Biochemist: The target is a DUF1273 domain-containing protein from the Terrabacteria group: MGTCTFCGHSRIYGDYENAKQRCFAIVEELIYNNSIDCFLIGDYGSFDAIAAAVCLSLKKKYPHIQVCLVLPYYRPHLDEYDKERYAKFDSVITPGLENTPRRFRILKCNEYMADQADTVIAYVKYDGGAAKTLAYAQRRKKQIINIASERE

The starting nanobody is: QVQLVESGGGLVQAGDSLRLSCAASGLTFDTVVMGWFRQAPGREREFVASIRLNFGPTYGTDSVKGRFAISRDNAKNTMYLQMNSLKPEDTAVYYCAAALRGTKFLEYNYWGQGTQVTVSS

This is the structural model for those sequences.
Amino acid sequence: MGTCTFCGHSRIYGDYENAKQRCFAIVEELIYNNSIDCFLIGDYGSFDAIAAAVCLSLKKKYPHIQVCLVLPYYRPHLDEYDKERYAKFDSVITPGLENTPRRFRILKCNEYMADQADTVIAYVKYDGGAAKTLAYAQRRKKQIINIASERE
Amino acid sequence: QVQLVESGGGLVQAGDSLRLSCAASGLTFDTVVMGWFRQAPGREREFVASIRLNFGPTYGTDSVKGRFAISRDNAKNTMYLQMNSLKPEDTAVYYCAAALRGTKFLEYNYWGQGTQVTVSS
Repeated sequence: MGTCTFCGHSRIYGDYENAKQRCFAIVEELIYNNSIDCFLIGDYGSFDAIAAAVCLSLKKKYPHIQVCLVLPYYRPHLDEYDKERYAKFDSVITPGLENTPRRFRILKCNEYMADQADTVIAYVKYDGGAAKTLAYAQRRKKQIINIASERE
Repeated sequence: QVQLVESGGGLVQAGDSLRLSCAASGLTFDTVVMGWFRQAPGREREFVASIRLNFGPTYGTDSVKGRFAISRDNAKNTMYLQMNSLKPEDTAVYYCAAALRGTKFLEYNYWGQGTQVTVSS
């Protein structure tokens, strides 16, 4: 048993369906061959949306896996859209970032997810927030699978 | 060495509640999940529920869904199974178990001695 998280760009230019198909294949391999049973997913941008769609789809085939949404803030008052969307996950986790300046909360939330994970599936081509999170995961000696590379 | 000791079993009536405890010692960073299993006479051991030790996501099997709740006291290294609306088919020896990182689902590494739960009609 182990934990996987995701680290990727908020926008994916012209590669969305390929990234989703690659992500699906790798997540299924991690479930079947690497005994990964917990997935930590952020709520920010295109790759997080891919990760959520992939993991929630695979939960239908592998009902024992836990698909967890991780949020940078506690949200005491959710609108009906967010309540319905969050209900699809097995749990919603807030890592207690109330003392973190607002401009860093997404970054620190991503670092929290990387710290909890054994494996990180990445979609990182460019500099930016995702690249900083990937570098953090590398310094923490996590297993990295970057699907934006051509080394598949 | 990881050691697990169950307590709280006993004889109860159908519809009653019971709380099992699992005292754990020797947990390491590599111990990632704890769970409850049960075995009735002449049957295979079955998974009941599990909890992750780092951030607490829980999973329970369909047969106990909505009736049993797993929880953990992080300060005491103790896991609990709250069993509500007990039925005679819940009669079994209940085992606490712990799994290391990389272990396959249902193939736990450490096991307690078990505690008997008997539910009379």

Structural biologist: Every structure and binding outcome here is a prediction, with no measurement behind it.

Biochemist: Numbering each chain sequentially, what does Val33Leu in the binder's CDR1 do?

Structural biologist: It reduces predicted binding. Val33 rests against the target's Met1, and with leucine the complex cannot be modelled reliably. Leucine is still hydrophobic but reaches farther, so space may be tight. The starting design remains our baseline.

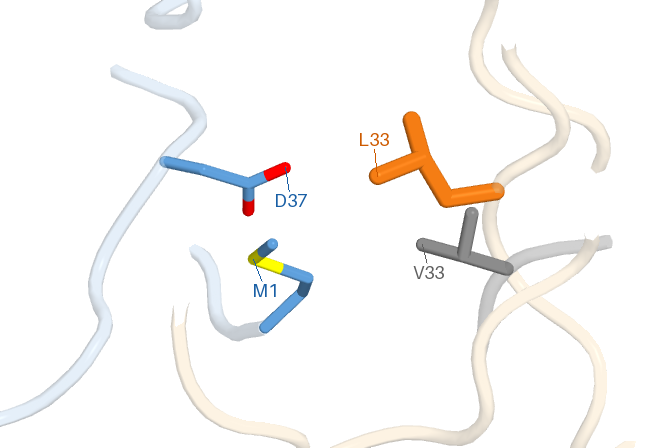
Val33Leu, with the old side chain in gray, the new one in orange, and target residues Met1 and Asp37 in blue. Here and below, any dashes link polar atoms that lie close in one sampled model; a bond that most other predictions lack is treated as absent in the text.

Biochemist: What about Thr58Glu/Tyr108Asp, in CDR2 and CDR3?

Structural biologist: That pair gives a predicted loss. Thr58 only grazes the target's Gln66, while Tyr108 lies against its Met1. The variant has no dependable placement. Trading an aromatic ring for a carboxylate beside methionine could be costly, but this step cannot separate the two mutations.

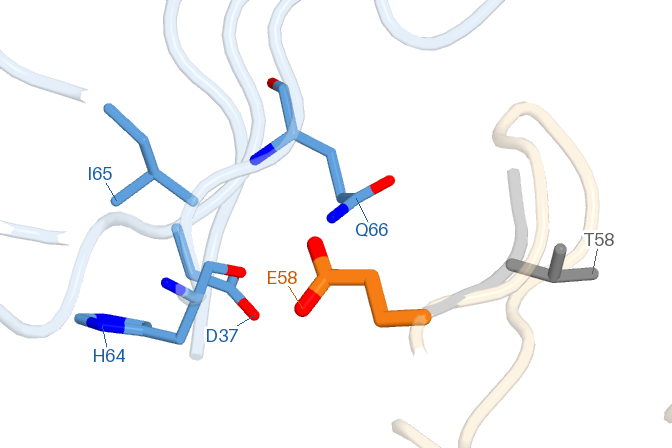
Thr58Glu overlaid on the baseline pose, with target residues Asp37, His64, Ile65 and Gln66.

Biochemist: How does Arg52Tyr in CDR2 fare?

Structural biologist: Predicted binding is reduced. Arg52 forms a salt bridge with the target's Asp37 and leans on its Cys38. Tyrosine offers bulk and a hydroxyl but no positive charge, which may be why no convincing complex emerges.

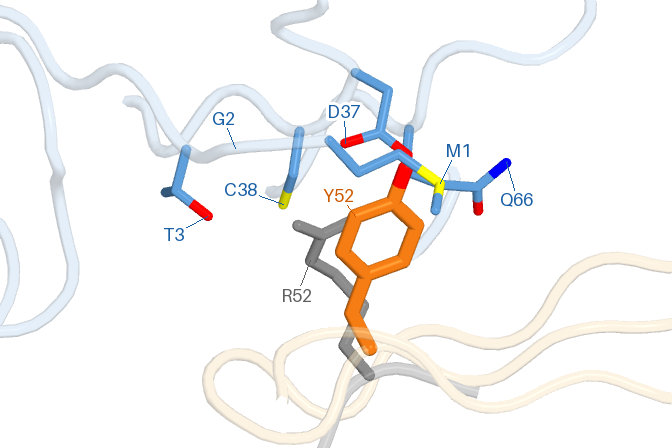
Arg52Tyr superimposed on the baseline pose, near target residues Asp37, Cys38 and Gln66.

Biochemist: And Phe105Arg in CDR3?

Structural biologist: It is a predicted loss too. Phe105 sits against the target's His64, whereas the arginine variant's position is uncertain. A flexible, charged side chain is probably a poor substitute for a flat, nonpolar face beside that histidine.

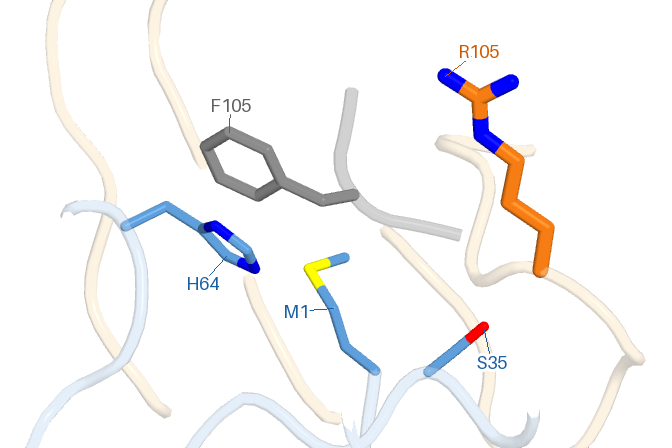
Phe105Arg laid over the baseline pose, with target residues Met1, Ser35 and His64.

Biochemist: What happens with Thr58Ser alone?

Structural biologist: Predicted binding is reduced, and the binder cannot be placed with confidence. Threonine's marginal contact with the target's Gln66 doesn't explain that. Its branched side chain might help hold the local backbone in shape, something serine does less well.

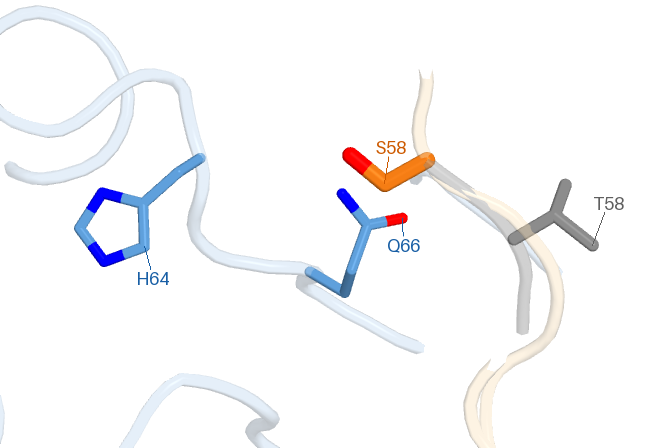
Thr58Ser overlaid on the baseline pose, beside target residues His64 and Gln66.

Biochemist: What does Arg52Lys give?

Structural biologist: A predicted loss, with no trustworthy binding geometry. Lysine keeps the positive charge, so charge alone seems insufficient. Arginine's longer reach and flat guanidinium group may be what let it pair with the target's Asp37 while also touching Cys38.

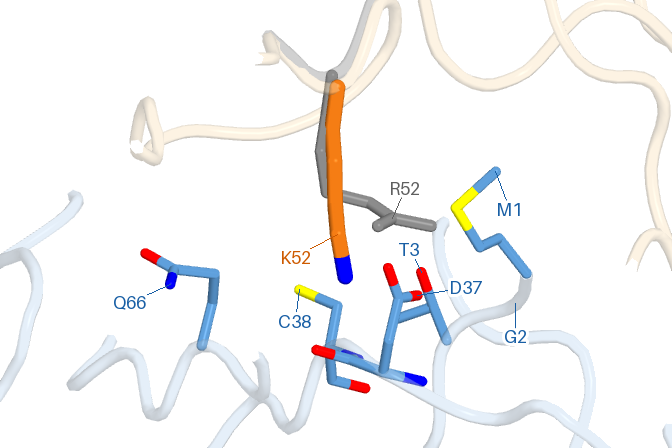
Arg52Lys superimposed on the baseline pose, with target residues Asp37, Cys38 and Gln66.

Biochemist: Back in CDR1, how about Val33Phe?

Structural biologist: This step reduces predicted binding. Valine's contact with the target's Met1 gives way to an uncertain arrangement. Both leucine and phenylalanine do worse here, which suggests that a compact side chain fits best next to the target's N-terminus.

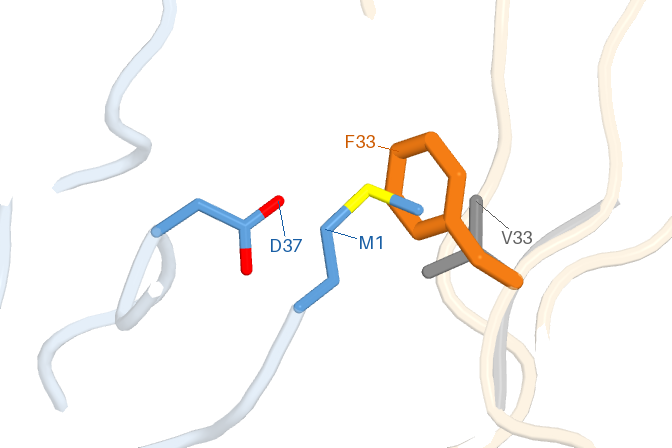
Val33Phe laid over the baseline pose, next to target residues Met1 and Asp37.

Biochemist: And Phe55Glu/Gly102Thr, in CDR2 and CDR3?

Structural biologist: Together they bring a predicted loss. Phe55 covers a largely hydrophobic target patch formed by Cys38, Leu40, Ile93 and Gln116, and Gly102 makes a backbone-to-backbone hydrogen bond with the target's Met1. The variant yields no reliable complex. Glutamate may put charge on a greasy surface, or threonine may strain a loop suited to glycine, and either could be responsible.

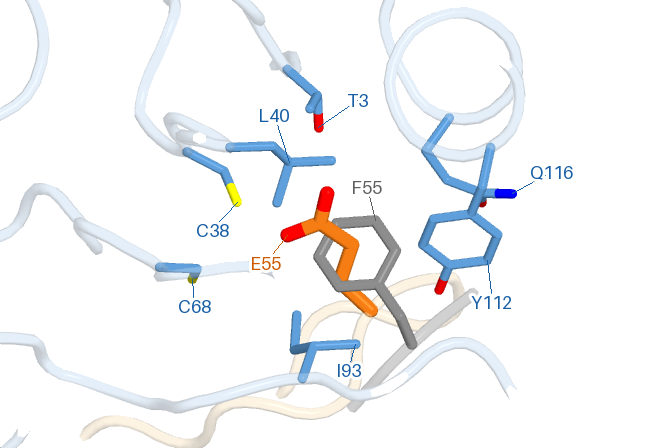
Phe55Glu overlaid on the baseline pose, among target residues including Cys38, Leu40, Ile93 and Gln116.

Biochemist: Where does Arg52Ile come out?

Structural biologist: Predicted binding is reduced, so the starting design is still the baseline. Isoleucine could in principle touch the target's Cys38, but it cannot replace the salt bridge to Asp37. That is an inference, since the variant's placement is unresolved.

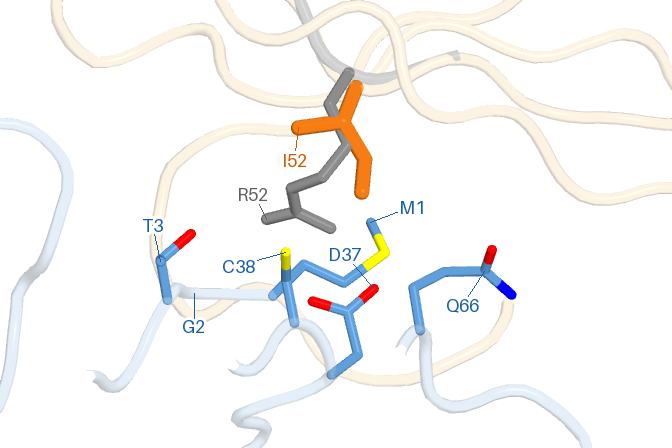
Arg52Ile superimposed on the baseline pose, facing target residues Asp37, Cys38 and Gln66.

Biochemist: What about Tyr59Arg in CDR2?

Structural biologist: Predicted binding is improved. Tyrosine lies against the target's Pro63, His64 and Gln66. Arginine keeps the Gln66 contact and adds hydrogen bonds to that residue and to the His64 backbone, plus a salt bridge with the target's Asp37. A long, positively charged hydrogen-bond donor seems to suit this cluster of oxygen atoms. Tyr59Arg enters the baseline.

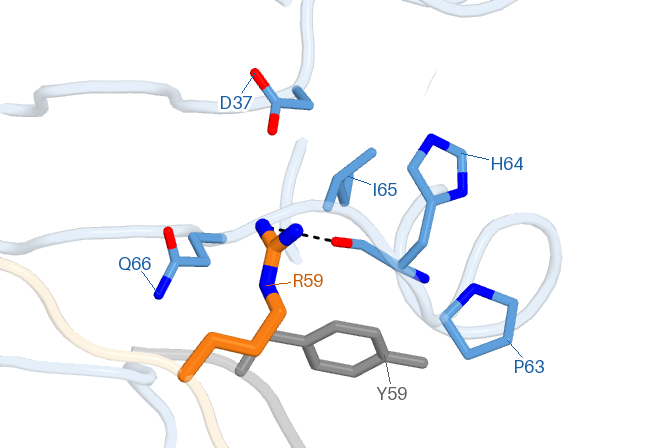
Tyr59Arg with target residues Asp37, Pro63, His64 and Gln66.

Biochemist: On that background, what does Phe55Ile do?

Structural biologist: It gives a predicted gain and is carried forward. In the baseline, Phe55 meets the target's Thr3, Cys38, Leu40, Ile93 and Gln116. Isoleucine retains only Thr3, Leu40 and Gln116, so the contacts alone don't account for the gain. Perhaps a smaller hydrophobic group lets the loop settle more comfortably.

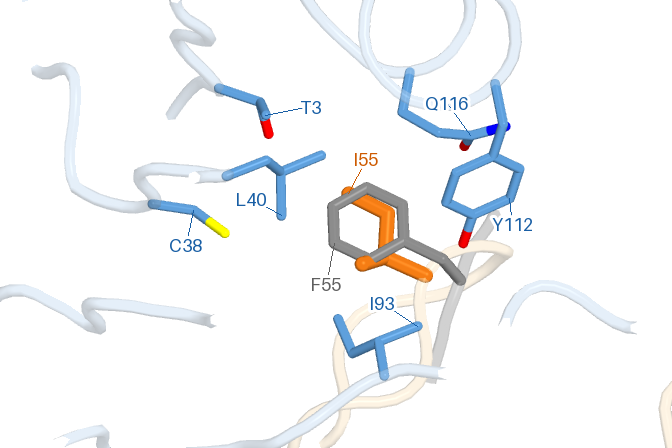
Phe55Ile among target residues Thr3, Cys38, Leu40, Ile93 and Gln116.

Biochemist: How does Arg52Ser compare with this baseline?

Structural biologist: The predicted loss is large. Here Arg52 hydrogen-bonds to the target's Gln66 as well as pairing with Asp37 and touching Cys38. Serine is neutral and probably too short for those roles, and no credible complex results. Aromatic, cationic, aliphatic and small polar replacements all fall short of arginine.

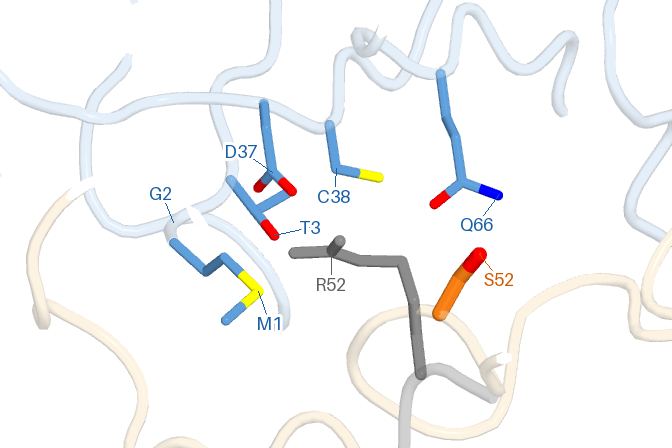
Arg52Ser laid over the baseline pose, with target residues Asp37, Cys38 and Gln66.

Biochemist: What comes of Phe29Ser/Pro57Leu, in CDR1 and CDR2?

Structural biologist: They improve predicted binding, and both join the baseline. Position 29 has no persistent target contact with either side chain. Pro57 touches the target's Cys68 and Ile93, whereas Leu57 lies against Gln66 and Cys68. Elsewhere, the binder's Asn54 gains a hydrogen bond to the backbone of the target's Gln116, and Ile55 loses contact with the target's Thr3. Leucine may fit the target's strand better or free the loop from proline's constraint, but Ser29 could act indirectly, so neither mutation can take the credit alone.

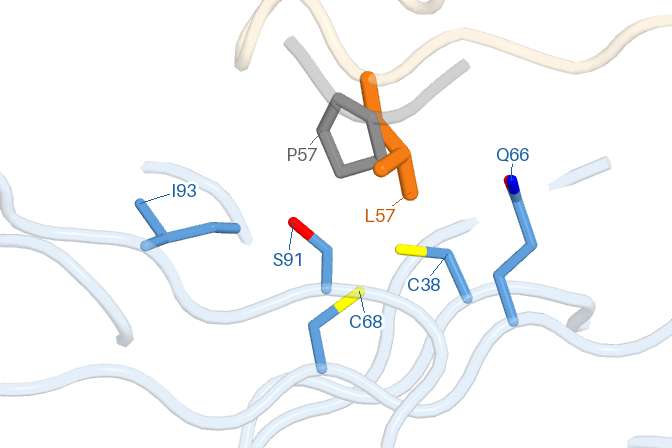
Pro57Leu with target residues Cys38, Gln66, Cys68, Ser91 and Ile93.

Biochemist: And Phe105Leu in CDR3?

Structural biologist: Predicted binding is sharply reduced, so phenylalanine stays. Leucine still touches the target's His64 and also reaches its Met1. The binder's Arg59 even recovers its salt bridge to the target's Asp37 and hydrogen bond to Gln66, both missing from the current baseline. These contacts don't explain the loss. Since arginine also does worse at 105, the aromatic ring itself may matter.

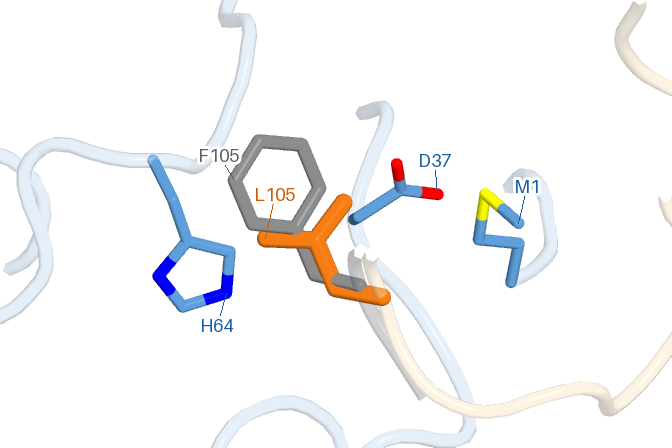
Phe105Leu beside target residues Met1, Asp37 and His64.

Biochemist: What is the effect of Asn54Lys in CDR2?

Structural biologist: A predicted loss, which leaves the baseline as it is. Asparagine hydrogen-bonds to the backbone of the target's Gln116. Lysine rests against that residue and bonds to the neighbouring Asp115 backbone instead, but it also comes close to the target's Lys142. Repulsion between the two positive charges may outweigh the new contacts, including a restored hydrogen bond from the binder's Arg59 to the target's Gln66.

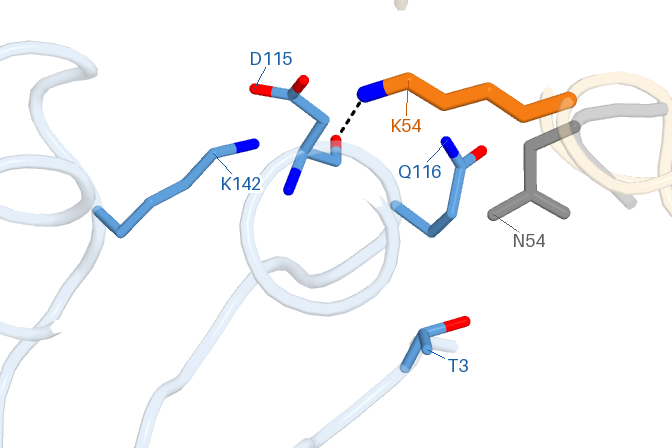
Asn54Lys with target residues Thr3, Asp115, Gln116 and Lys142.

Biochemist: Which design comes out best overall?

Structural biologist: The one carrying Phe29Ser/Phe55Ile/Pro57Leu/Tyr59Arg. Its predicted binding is greatly improved over the start, and its interface is modelled with confidence. Its sequence is: QVQLVESGGGLVQAGDSLRLSCAASGLTSDTVVMGWFRQAPGREREFVASIRLNIGLTRGTDSVKGRFAISRDNAKNTMYLQMNSLKPEDTAVYYCAAALRGTKFLEYNYWGQGTQVTVSS

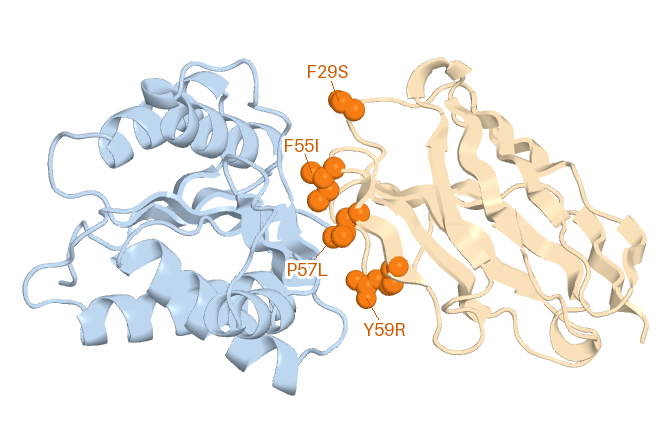
The whole final complex, with the target in pale blue, the binder in pale orange, and side chains that differ from the start as orange spheres.

Biochemist: So what does this target want from a binder?

Structural biologist: The predictions favor a binder that surrounds the target's Met1 while laying CDR2 across the nearby strands and loops. The binder's Val32, Val33 and Tyr108 enclose that methionine, and Gly102 and Thr103 hold it through backbone hydrogen bonds. CDR3 also pairs Arg101 with the target's Asp118, although no step tests that position, and sets the aromatic Phe105 against the target's His64.

In CDR2, they favor arginine at 52 for the target's Asp37 and Cys38. Arginine is also preferred at 59, where it engages the target's His64 backbone and Gln66, though its salt bridge comes and goes and is absent from the final model. Neutral asparagine at 54 and aliphatic isoleucine at 55 both meet the target's Gln116, which is Ile55's only remaining partner. Threonine suits 58, whose backbone bonds to the target's Gln66. Leucine at 57 covers the target's Gln66 and Cys68, but is supported only in combination with Ser29.

The predictions argue against replacing Arg52, enlarging Val33, trimming Thr58 to serine, giving up the ring at 105, or placing a positive charge at 54 near the target's Lys142. Acidic residues at 55, 58 and 108 also look unpromising, though each appears only in a double mutation.